# Nanobody mutations against CyaY

The target is CyaY, an iron-sulfur cluster assembly protein of the frataxin family, from Buchnera aphidicola subsp. Baizongia pistaciae. The site spans a helical face and a neighboring strand, both carrying acidic residues. Every structure here is predicted, and every statement about binding is inferred from those structures rather than measured.

Target sequence: MKKNNSNPLKINEYHTLVNKLFLLIEENIDKNQEKCDIDCELHHNMLIINLNNTNQVIINKQESLKQIWLATKKNGYHFEYINKQWICNRTKKDFWNVLQESCVYQTNKCIQFLKNIY

Starting nanobody (VHH) sequence: QVQLQESGGGLVQPGGSLRLSCAASGFAFSSNRMSWVRQAPGKGLEVVSDISPDGNTKYYADSVRGRFTISRDNAKNTLYLQMNSLKPEDTAVYYCAKSTPRASGFKIKYRGPGTQVTVSS

Numbering is sequential along each chain, with no antibody scheme. The starting binder meets the site through CDR3, where Pro101 forms a backbone hydrogen bond with target Leu42 and Arg102 forms salt bridges with target Asp30 and Asp39. Each mutant is made from, and compared with, the best design so far, called the template.

## K109N

K109N is predicted to bind about as well as the template. The CDR3 lysine forms a salt bridge with target Asp39, whereas asparagine makes no lasting contact. That bridge seems dispensable, perhaps because binder Arg102 also pairs with the aspartate. The template is unchanged.

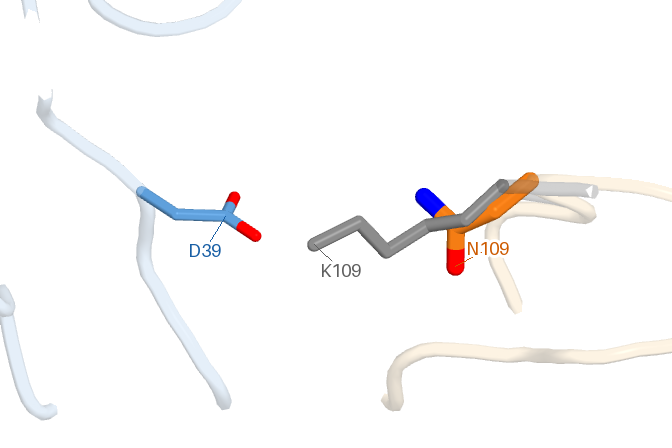
K109N beside target Asp39, with the old side chain in gray, the new one in orange and the target in blue. In every panel, a dashed line is a polar contact in that particular model; the text follows the consensus of the predictions, so the two can differ.

## S104H

S104H is computed to be unfavorable. Binder Ser104, in CDR3, hydrogen-bonds to target Glu26 through both backbone and side chain. The histidine mutant cannot be placed reliably on the target, so a poor fit of the ring is only a guess.

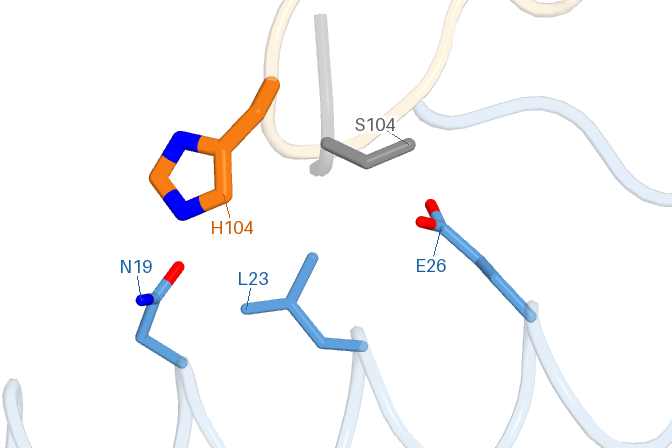
S104H near target Asn19, Leu23 and Glu26.

## A103R

With A103R, the nanobody is predicted to bind far worse. Binder Ala103 makes a backbone hydrogen bond to target Glu26, while the mutant has no dependable binding geometry. A long, charged side chain may be ill suited to the nearby nonpolar target residues Phe22, Leu23 and Leu42.

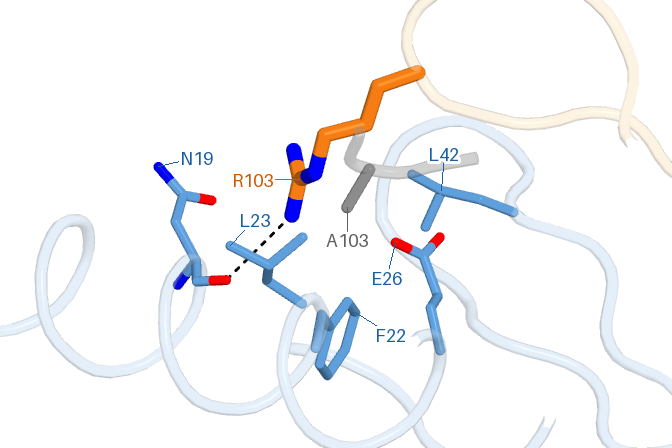
A103R among target Asn19, Phe22, Leu23, Glu26 and Leu42.

## S104Y

The S104Y mutant is predicted to bind worse. As with histidine, the serine's hydrogen bonds to target Glu26 give way to an uncertain placement. Together these mutants suggest that rigid aromatic rings fit this part of the loop poorly.

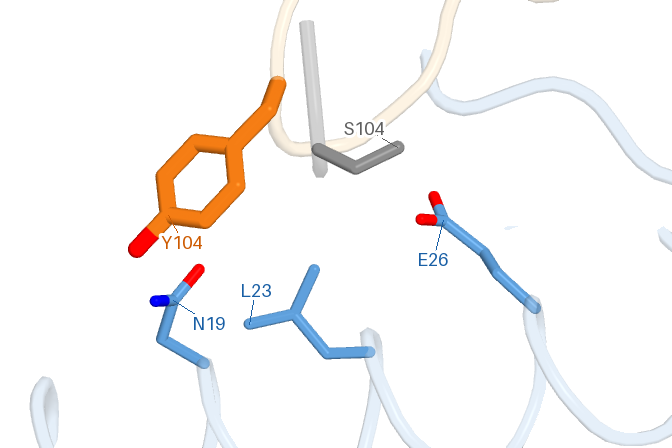
S104Y near target Asn19, Leu23 and Glu26.

## T100S + A103L + K109N

T100S + A103L + K109N is computed to be favorable and becomes the template. Binder Leu103 keeps the backbone hydrogen bond to target Glu26 and adds packing against target Asn19, Leu23 and Leu42. Binder Ser100 hydrogen-bonds to target Asp39, where threonine rested against target Glu41. Binder Asn109 gives up the lysine's salt bridge and only grazes target Gln33 and Asp39, and binder Ser104 loses its bonds to target Glu26.

Burying nonpolar surface under the leucine is a plausible source of the gain, but the mutations arrive together and none can be credited alone.

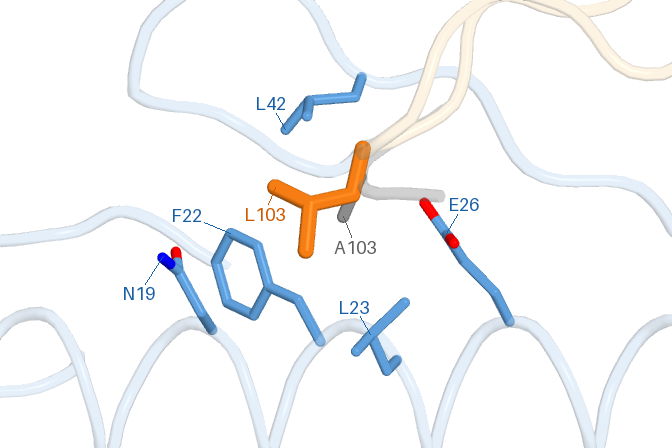
A103L among target Asn19, Phe22, Leu23, Glu26 and Leu42.

## S100V

Predicted binding is worse with S100V. Valine cannot make the serine's hydrogen bond to target Asp39 and instead lies against target Glu41. Added packing between binder Pro101 and target Leu42 does not compensate, which suggests that the small hydroxyl side chain is useful beside the acidic strand.

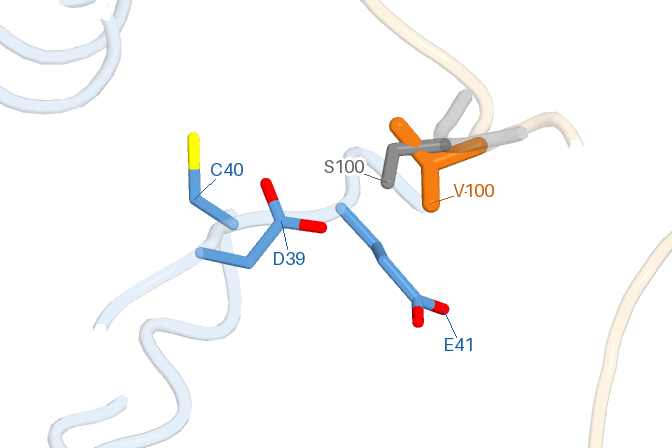
S100V beside target Asp39, Cys40 and Glu41.

## S99T + S104L + K107Y

S99T + S104L + K107Y, all in CDR3, is computed to be neutral and is not kept. Binder position 99 has no persistent contact either way, while Leu104 gains packing against target Leu23. Binder Tyr107 lies against target Asp30 and Gln33, losing the lysine's salt bridge to the former and hydrogen bond to the latter.

Elsewhere, binder Lys98 pairs with target Glu41, and binder Pro101 touches target His43. Gains and losses may cancel, but their separate effects are unknown.

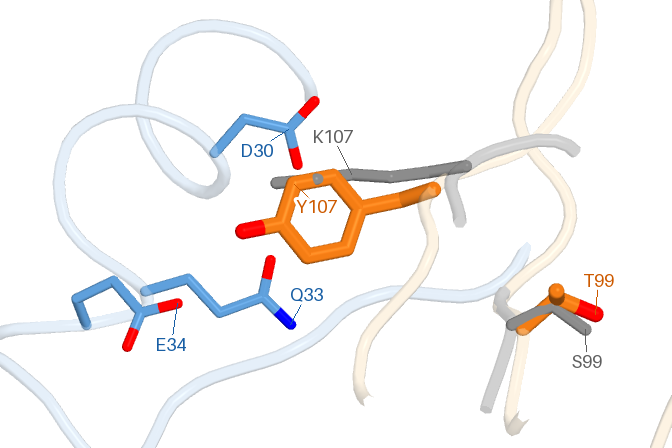
K107Y and S99T with target Asp30, Gln33 and Glu34.

## L103N

L103N is computed to be unfavorable. Asparagine retains the backbone bond to target Glu26 and still touches target Leu23 and Leu42, but loses target Asn19. New contacts from binder Ser31 to target Asn53 and from binder Arg33 to target Glu41 do not make up the difference. A polar amide is probably a poorer partner for the target's leucines than a hydrocarbon is.

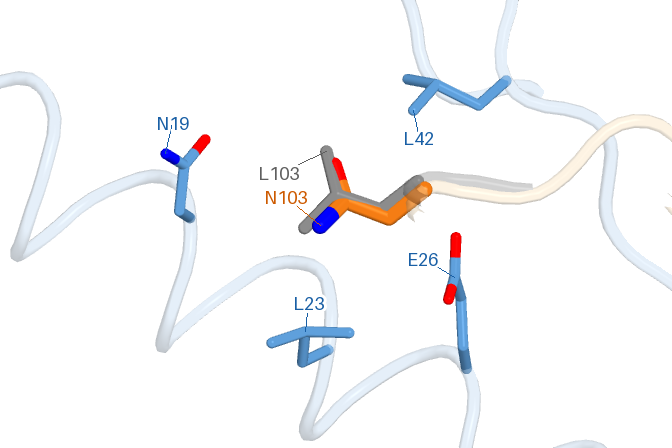
L103N among target Asn19, Leu23, Glu26 and Leu42.

## A28T

A28T leaves predicted binding about the same, and the template keeps alanine. This CDR1 position lies at the rim of the interface, where alanine makes no stable contact and threonine only brushes target Asn53.

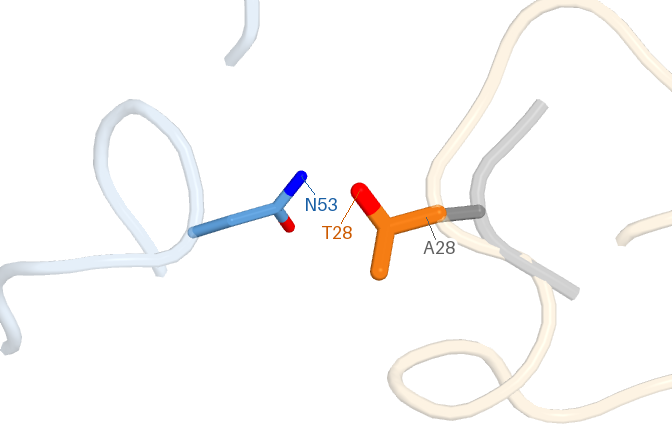
A28T near target Asn53.

## P101K

The P101K mutant is predicted to bind better and is carried forward. Proline and lysine both pack against target Glu41 and share a backbone hydrogen bond with target Leu42, so the contacts do not explain the gain. A positive charge near the acidic strand may help, although no salt bridge from this lysine appears.

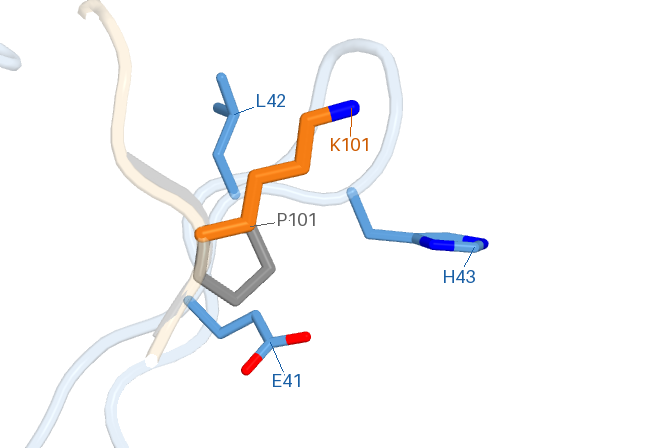
P101K beside target Glu41, Leu42 and His43.

## N109S

N109S is predicted to bind worse. In the current template, binder Asn109 hydrogen-bonds to target Asp39. The shorter serine loses that contact, a likely cause of the decline despite new packing between binder Lys101 and target Leu42. Since K109N alone was neutral in the starting design, the value of this position may depend on the surrounding loop.

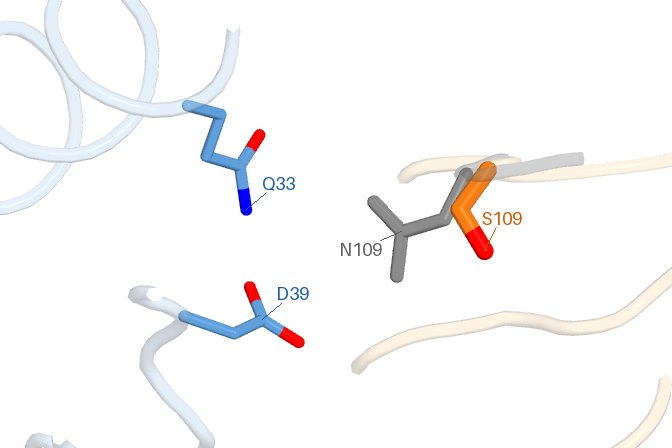
N109S near target Gln33 and Asp39.

## K101L

The computed effect of K101L is unfavorable. Leucine preserves the packing against target Glu41 and the backbone bond with target Leu42. Binder Ala28, Lys98 and Ser104 even gain contacts with target Asn53, Asp39 and Glu26, respectively. The contacts again leave the outcome unexplained, but it fits a preference for positive charge at this position.

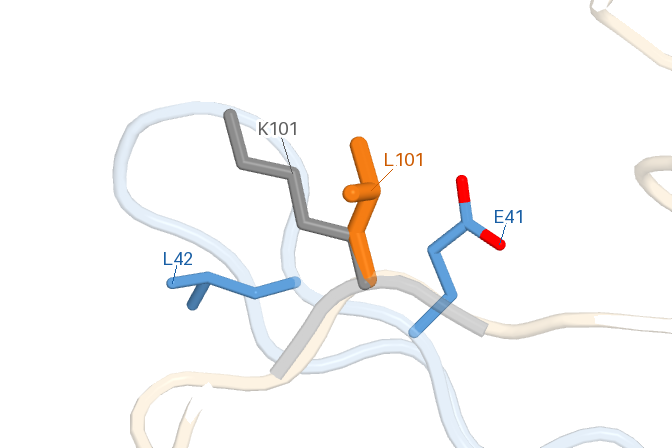
K101L beside target Glu41 and Leu42.

## L103M

L103M is computed to be slightly favorable and enters the template. Here the leucine packs against target Asn19 and Leu23. Methionine keeps these contacts and the backbone bond, and also packs against target Phe22, Glu26 and Leu42. Its flexible, unbranched chain probably follows the largely nonpolar surface a little more closely.

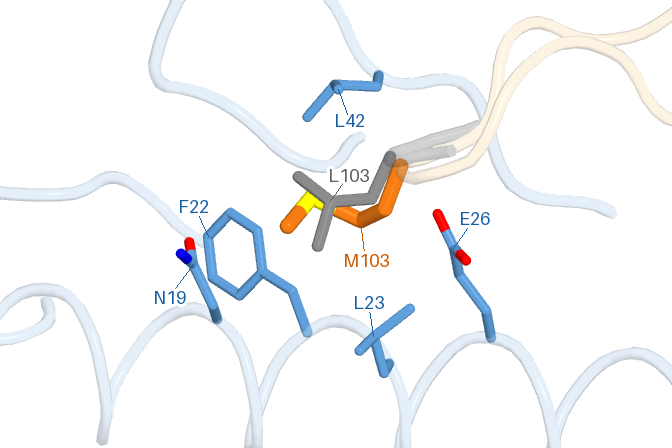
L103M among target Asn19, Phe22, Leu23, Glu26 and Leu42.

## R102H + M103T + N109Y

R102H + M103T + N109Y is predicted to bind far worse. Binder His102 still lies against target Glu26 and Cys40, but lacks the arginine's salt bridges to target Asp30 and Asp39 and its hydrogen bond to the Cys40 backbone. Binder Thr103 adds a side-chain hydrogen bond to target Glu26, yet packs only against target Leu23. Binder Tyr109 trades the hydrogen bond with target Asp39 for one with target Gln33 and rests against both.

Nearby, binder Lys107 loses its polar links to target Asp30 and Gln33, binder Ser100 switches from target Asp39 to the Cys40 backbone, and binder Lys98 pairs with Asp39. Lost charge pairing and reduced packing probably both contribute, although no mutation is isolated.

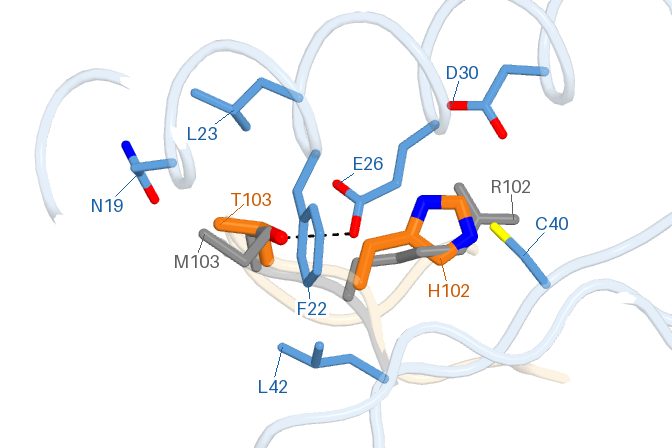
M103T and R102H with target Asn19, Phe22, Leu23, Glu26, Asp30, Cys40 and Leu42.

## T100S + P101K + A103M + K109N

The best design overall carries T100S + P101K + A103M + K109N. It is predicted to bind far better than the starting nanobody, with moderate confidence in the modelled interface.

Final sequence: QVQLQESGGGLVQPGGSLRLSCAASGFAFSSNRMSWVRQAPGKGLEVVSDISPDGNTKYYADSVRGRFTISRDNAKNTLYLQMNSLKPEDTAVYYCAKSSKRMSGFKINYRGPGTQVTVSS

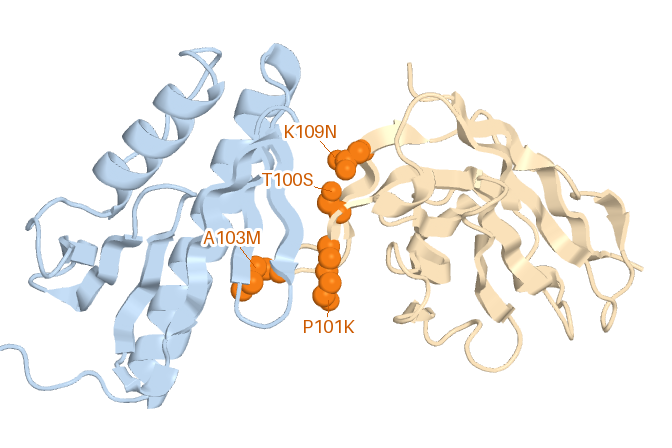
The final complex, with the target in pale blue, the binder in pale orange and the side chains that differ from the start as orange spheres.

The predictions favor a CDR3 that combines positive charge with a nonpolar anchor. Binder Arg102 spans target Asp30 and Asp39, while binder position 103 does best with methionine, closely followed by leucine, against the patch around target Phe22, Leu23 and Leu42. Lysine is preferred at binder position 101, whose backbone pairs with the target strand, and binder Ser100 and Asn109 supply hydrogen bonds to target Asp39. Binder Arg33 and Lys107 add salt bridges to target Glu41 and Asp30, respectively, though neither is tested alone.

In the binder, the predictions argue against arginine or asparagine at 103, aromatic rings at 104, valine at 100, leucine at 101 and serine at 109. Replacing Arg102 also looks risky, although that evidence comes only from a combined mutant.